# Substitutions in a minibinder against a Telluria group Cache domain-containing protein

Target sequence: MTYKKIAAFAMLAGMMAVASATPEDDTQALVKKASAYIKANGIDKACVDFADPAKGFRPNGSYVYVHDIHAKMLCNPGSPRTVGKDMIEVKDMDGKYFNKEMVSLATTKGSGWVEYKWTNPATQKMQDKKSYIERQGDLIVGSGFYK

Starting binder: SEEFEKFKKIVEEILEVVKEIEELSLKEIKEKVESIVEKLRKVQPIKNNERMKEVVEELRKEVLESDKKSDAIEAFREKAGYFEYFLKKLKESM

The predicted pose of the binder on its target:
């Protein structure tokens, strides 16, 4: 390849990187990566690795959580105390049953976005959170960002 | 109003506990929660809001049911955010 072809390729790659910088795109990509990881490695290993900062599932302080289609929390690095709990009746500050919405989206559409209020573990402030969730068998894989 | 100021002082107490909570024992955290919950139950901003009455009882239950200090701290910090947010919303409505 001549240097002109290399330069054109680099510029195209640079433009593509800029075009992929939205929080929604990053969140959706993380969930899809996590979902594929569970399929390849099993839920037990995946939950350990989702908590590990060295494994690539914690970019910019984000985290992957997993609950089943009945809203039982299986792993949640952002709120470890929720693991093993039935989350279906949990409400946010405004009384929204956001886990019911996640289960509904996962079982009817396979994936979707849910907005709710949640404490940001990095700031300890209640903030608006937007989460992408995706069904993987009997699991619901999710991640979100704080607006 | 006098009731708003009572609630504000309780929220300030909650936030002070958050600052020091890692230095408290699990027993001390539970004792502070019981004291704070008793105060919250009696102020009109809480009594006048059904969701906030639920949040008060959620705080109590989730902290008192914690077997590990880390779980109690997490629960307290999360609910502290709810009270801080509610105080902000009340102030904006005044």

All structures and binding effects described here were computed, not measured.

## 1. E74D/F86V

In the binder's fifth helix, Glu74 hydrogen-bonded to target Ser79 and held target Arg81 by both backbone and side chain, while Phe86 rested against target Met93. Shortening both was expected to hurt binding badly. Asp74 kept the salt bridge but missed the backbone, and Val86 lost Met93, suggesting that reach mattered.

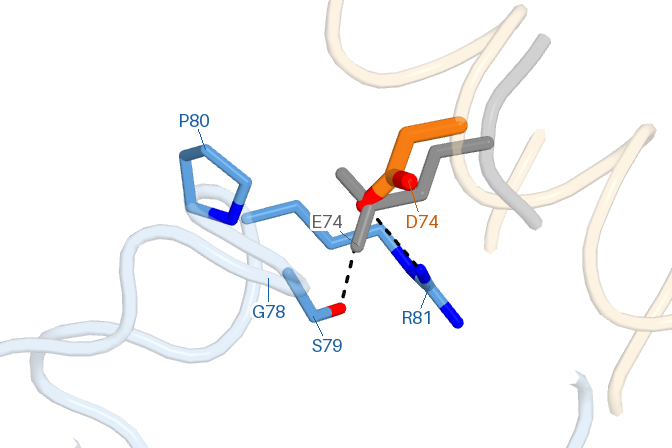
E74D near target Ser79 and Arg81, with the old side chain gray, the new one orange and target residues blue. Throughout, dashed lines are the polar contacts of just the one model drawn; only those that persist from model to model count as bonds in the text.

## 2. E62W/D71W/R77L

Glu62, in helix 4, formed a salt bridge with target Arg81. In helix 5, Asp71 lay against that arginine and Arg77 against target Gln124. The substitutions were expected to hurt severely, and no reliable binding mode emerged. Trading acids for bulky rings probably left Arg81 poorly accommodated.

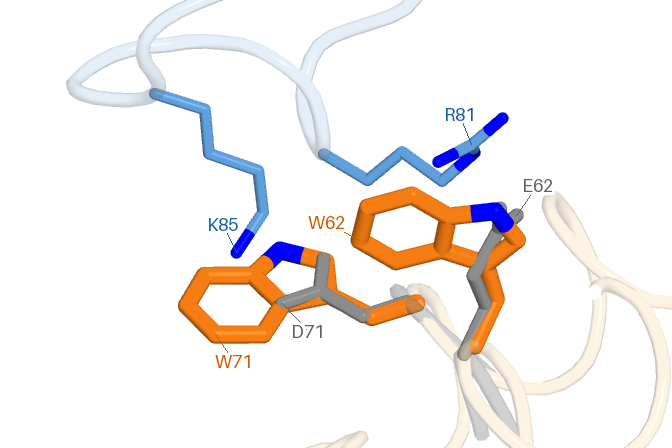
E62W and D71W with target Arg81 and Lys85.

## 3. I14V/Y82F/Y85E

Ile14, in helix 1, had no lasting target contact. Tyr82 and Tyr85, in helix 5, both touched target Met93 and Met126, and Tyr85 also reached target Lys117. This candidate was expected to help, and it became the parent sequence. Phe82 and Glu78 gained contact with target Trp118, while Glu85 kept the methionines. Removing the hydroxyl at 82 may have suited this nonpolar patch, though no substitution was tested alone.

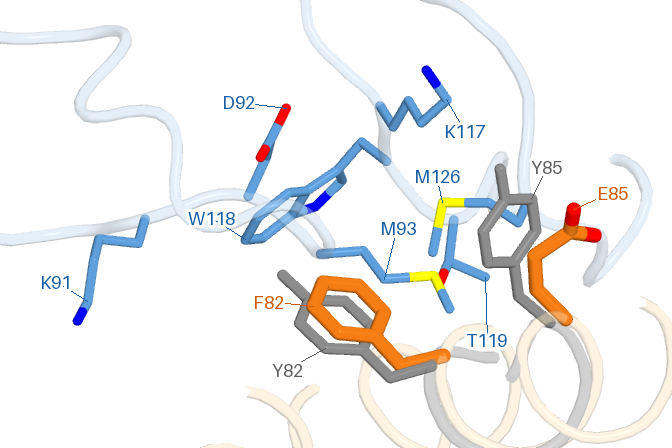
Y82F and Y85E with target Met93, Lys117, Trp118 and Met126.

## 4. E62Y/F86L

Glu62 paired with target Arg81, and Phe86 now only grazed target Met93. Replacing them was expected to hurt considerably. Tyr62 lay against the arginine without a salt bridge, Leu86 remained marginal, and Glu78 lost its hold on target Trp118 and Thr119. A ring was apparently a poor substitute for charge.

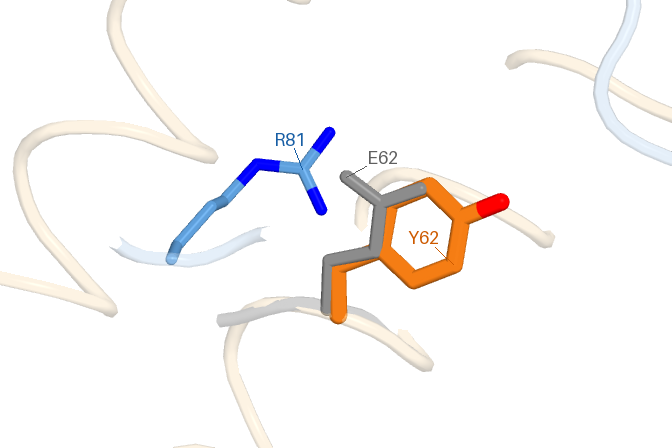
E62Y beside target Arg81.

## 5. E78R/K89P

In helix 5, Glu78 paired with target Arg81, touched target Trp118 and made a backbone hydrogen bond with target Thr119. Lys89 paired with target Asp94. A large loss of binding was predicted, with no dependable placement. Arg78 would put like charges together, and proline would remove a salt bridge and could distort the helix.

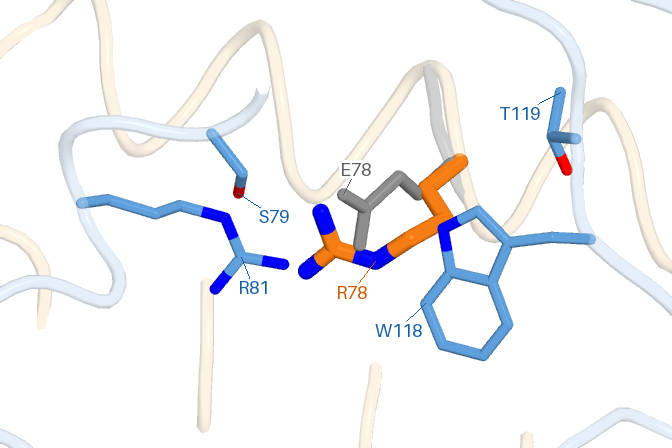
E78R, superimposed on the parent pose, with target Arg81, Trp118 and Thr119.

## 6. R51F/E54D/G81M

From helix 4, Arg51 hydrogen-bonded to the target's loop backbone from Lys91 to Met93, and Glu54 paired with that lysine. Gly81, in helix 5, skimmed target Thr119, Gln124 and Met126. The combination was expected to hurt greatly, and its position was uncertain. Phenylalanine cannot supply arginine's hydrogen bonds, and methionine may have crowded the space over the glycine.

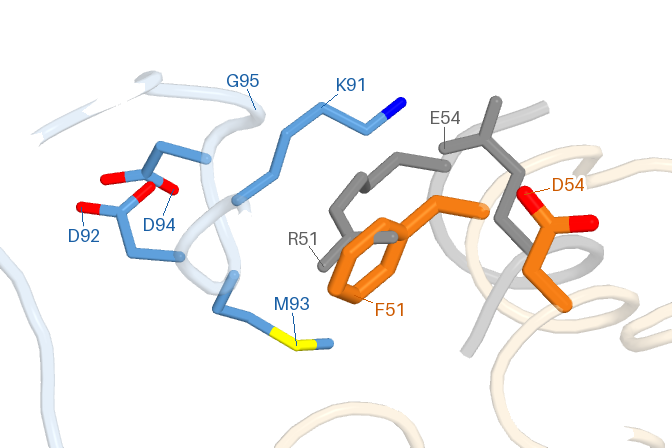
R51F and E54D by the target loop from Lys91 to Gly95.

## 7. R51K/R77S

Arg51 gripped the target's Lys91 loop, and Arg77 touched target Gln124 and made a backbone hydrogen bond with it. Changing both was expected to hurt substantially. The binder sat differently, with Lys51 disengaged and Ser77 brushing target Met93 and Met126. Positive charge alone seemed insufficient at 51, perhaps because lysine lacks arginine's broad array of hydrogen-bond donors.

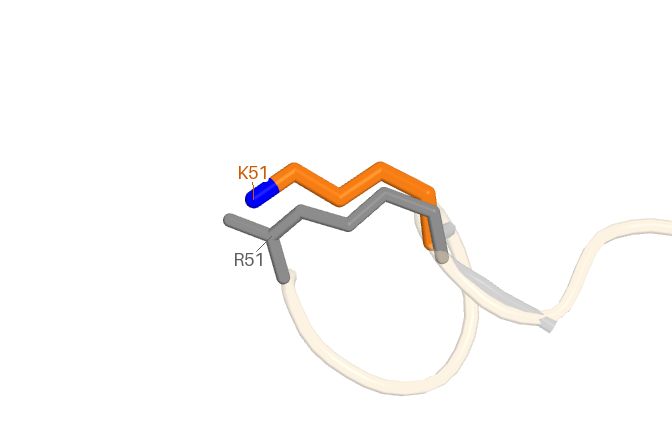
R51K, with the parent superimposed on the new pose and no target residue near enough to draw.

## 8. E78L/F82M/K89W

Glu78 and Lys89 formed salt bridges with target Arg81 and Asp94, respectively, while Phe82 nestled among target Met93, Trp118 and Met126. This candidate was expected to hurt markedly and found no convincing binding mode. Added hydrophobicity probably could not repay the lost charge pairs and aromatic ring.

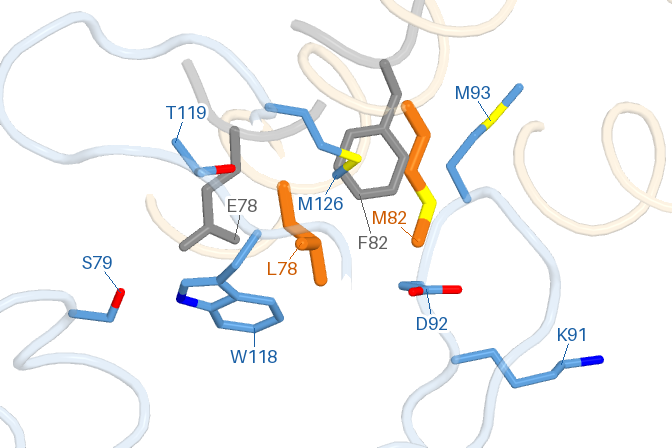
F82M and E78L with target Ser79, Met93, Trp118 and Met126.

## 9. E54K/D71L/K89E

Glu54 paired with target Lys91, Asp71 bordered target Arg81, and Lys89 paired with target Asp94. Predicted binding fell sharply, and the complex was poorly defined. Both charge reversals would turn attraction into repulsion, a likely cause.

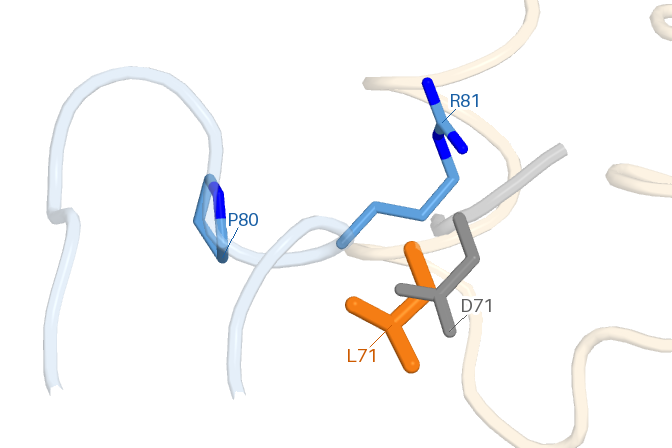
D71L next to target Pro80 and Arg81.

## 10. D71Y/E74D/E78G

All three original acids contacted target Arg81, with Glu78 also touching target Trp118. The substitutions were expected to hurt a great deal. Tyr71 reached target Pro80 and Asp74 kept its salt bridge, but Gly78 retained only the backbone hydrogen bond with target Thr119. Losing the glutamate side chain at 78 plausibly outweighed the added contact.

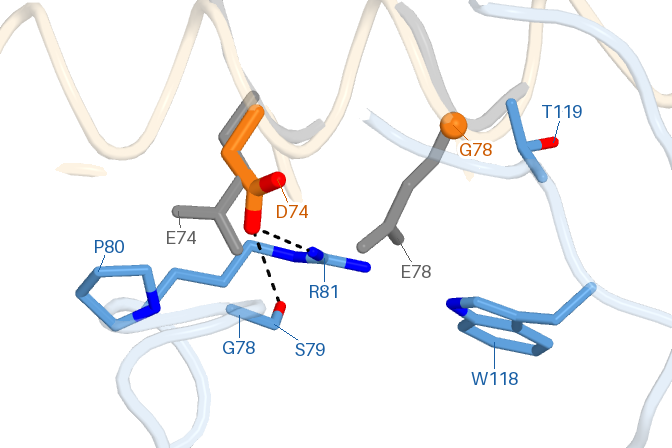
E74D and E78G with target Ser79, Arg81, Trp118 and Thr119.

## 11. M52K/E54V

In helix 4, Met52 lightly touched target Met93, and Glu54 paired with target Lys91. The pair of substitutions was expected to hurt heavily, leaving no trustworthy placement. Removing an acid and adding a base probably made this face less welcoming to that lysine.

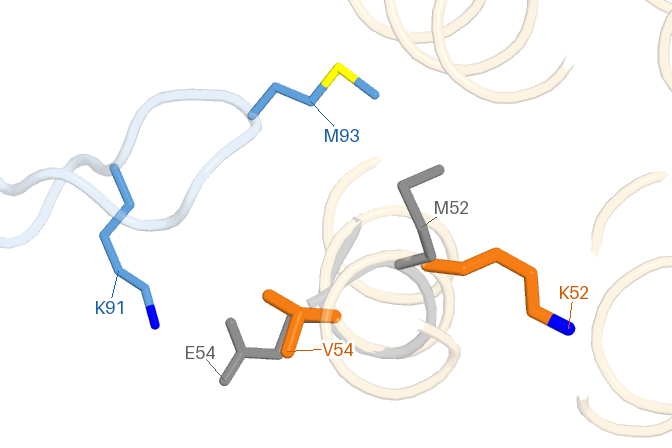
E54V and M52K, superimposed on the parent pose, with target Lys91 and Met93.

## 12. A80R/F86Y

Ala80 and Phe86, both in helix 5, made only glancing contact with target Gln124 and Met93, respectively. Enlarging them was expected to hurt badly. Arg80 gained a hydrogen bond to Gln124, but Tyr86 disengaged and Phe82 lost target Trp118 and Met126. The new polar contact may have come at the cost of the nonpolar fit.

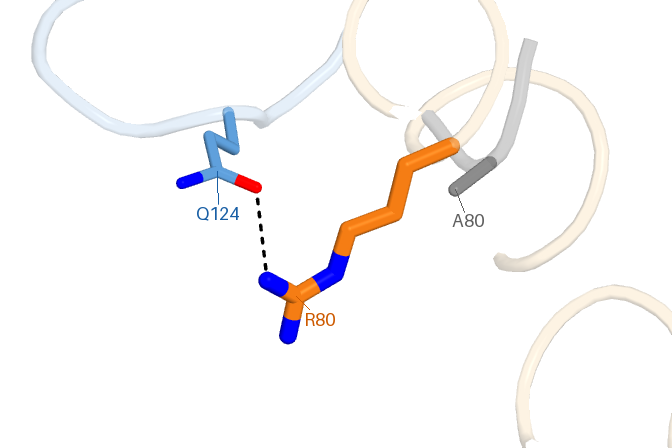
A80R beside target Gln124.

## 13. E34K/E62D

Glu34, in helix 2, had no persistent target contact, whereas Glu62 paired with target Arg81. These substitutions were expected to help, and the candidate became the parent sequence. Asp62 kept the salt bridge and also settled against the arginine. The shorter acid may have fitted more snugly, although Lys34, still out of contact, could have contributed indirectly.

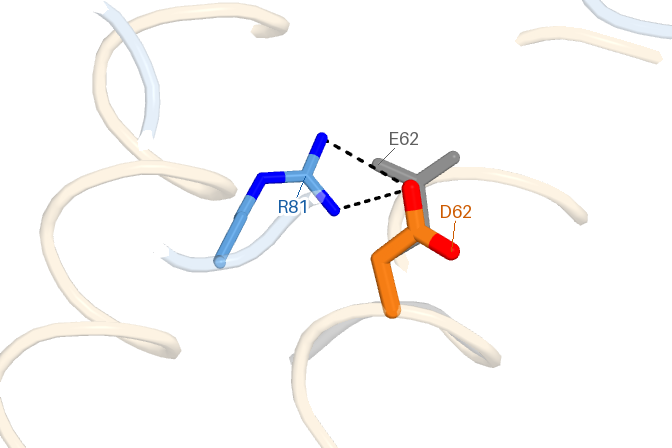
E62D beside target Arg81.

## 14. R77S/F82Y/K89H

Arg77 made a backbone hydrogen bond with target Gln124, Phe82 contacted target Asp92, Met93, Trp118 and Met126, and Lys89 paired with target Asp94. The candidate was expected to hurt considerably. Ser77 merely grazed Gln124, His89 disengaged, and Tyr82 kept only the methionines. This fitted a preference for phenylalanine at 82, though Glu74 also lost its salt bridge to target Arg81.

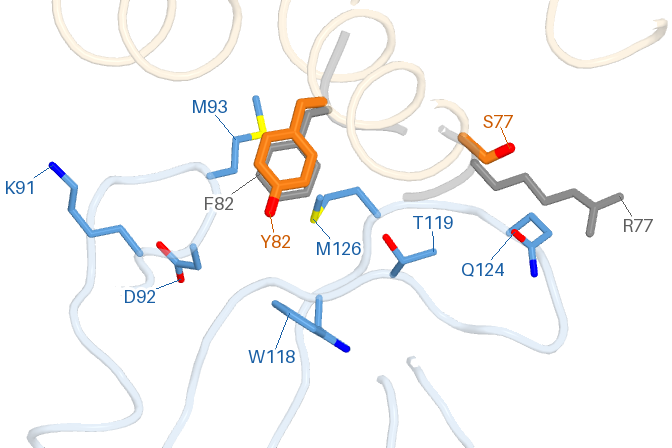
F82Y and R77S with target Met93, Trp118, Gln124 and Met126.

## 15. D62R/F82H/E84W

Asp62 paired with target Arg81, Phe82 filled the nonpolar patch, and Glu84, in helix 5, paired with target Lys125. A steep drop in binding was predicted, without a well-defined complex. Like charges at 62, a polar ring at 82 and a missing salt bridge at 84 could each have contributed.

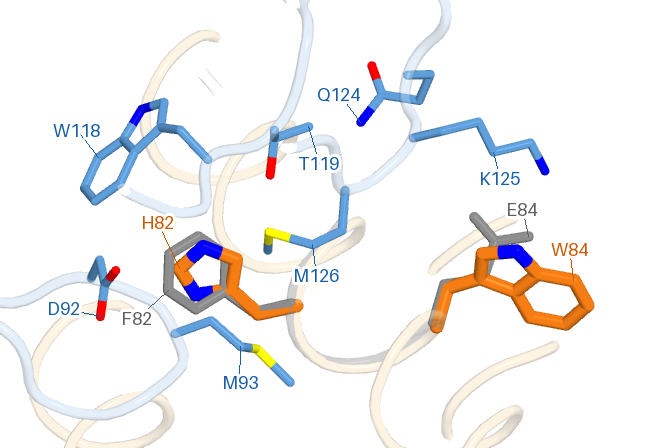
F82H and E84W, superimposed on the parent pose, with target Met93, Trp118, Lys125 and Met126.

## 16. D71S/E78Q/G81A

Asp71 flanked target Arg81, Glu78 formed a salt bridge with it, and Gly81 skimmed the target strands. Modest as they were, these substitutions were expected to hurt greatly. Ser71 scarcely reached the arginine, and Gln78 offered it only a neutral hydrogen bond. Ala81 met target Lys125 and Met126, but Arg77 lost its bond with target Gln124. Reduced negative charge, or a methyl group nudging the helix, may have been responsible.

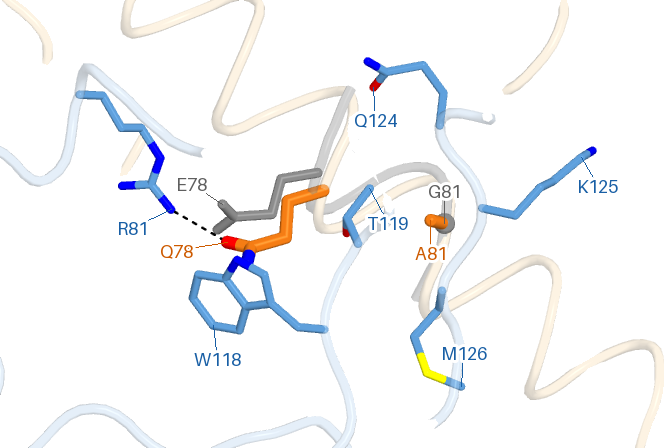
E78Q and G81A with target Arg81, Trp118, Lys125 and Met126.

## 17. D71Y/E74V/E78W

Asp71, Glu74 and Glu78 lined the helix facing target Arg81, and Glu74 also hydrogen-bonded to target Ser79. Replacing them all was expected to hurt severely, and no credible binding mode remained. The arginine had probably lost too much of its acidic surroundings.

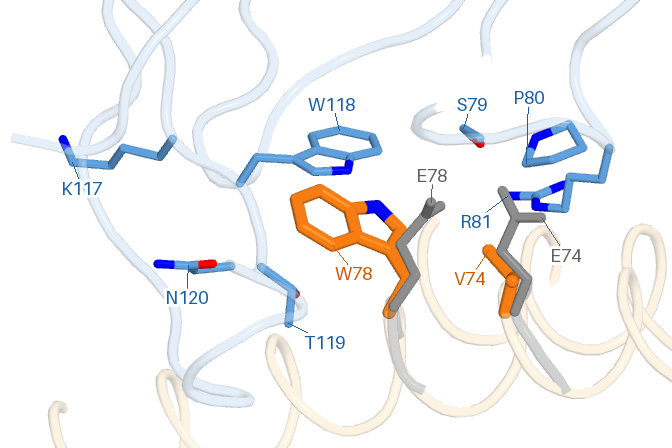
E78W and E74V, superimposed on the parent pose, with target Ser79, Arg81 and Trp118.

## What the predictions favored

Candidate 13 was the best overall, carrying I14V/E34K/E62D/Y82F/Y85E. It had a confidently modelled interface and was predicted to bind far better than the starting design.

Final binder: SEEFEKFKKIVEEVLEVVKEIEELSLKEIKEKVKSIVEKLRKVQPIKNNERMKEVVEELRKDVLESDKKSDAIEAFREKAGFFEEFLKKLKESM

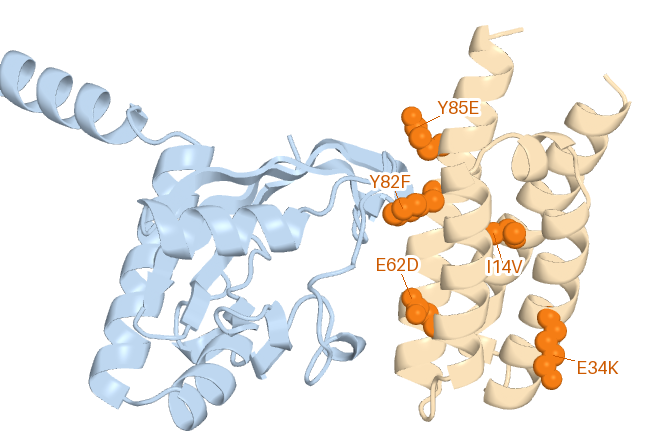
The final complex, with the target pale blue, the binder pale orange and side chains that differ from the start as orange spheres.

Because substitutions always came in groups, the preferences at individual positions remained inferences. Binder helices 4 and 5 carried the interface. Around target Arg81, the predictions favored acids: aspartate at 62 and 71, and glutamate at 74 and 78. Against target Met93, Trp118 and Met126, they favored phenylalanine at 82, with glutamate accepted at 85.

Elsewhere, they favored Arg51 for the target's Lys91 loop backbone, Arg77 beside target Gln124, and the charge pairs of binder Glu54, Glu84 and Lys89 with target Lys91, Lys125 and Asp94, respectively. Keeping binder Ala80 and Gly81 small and retaining Phe86 also appeared safest. The changes to avoid were reversing or neutralizing those charges, replacing the acids near target Arg81 with bulky side chains, and putting a polar ring into the nonpolar patch.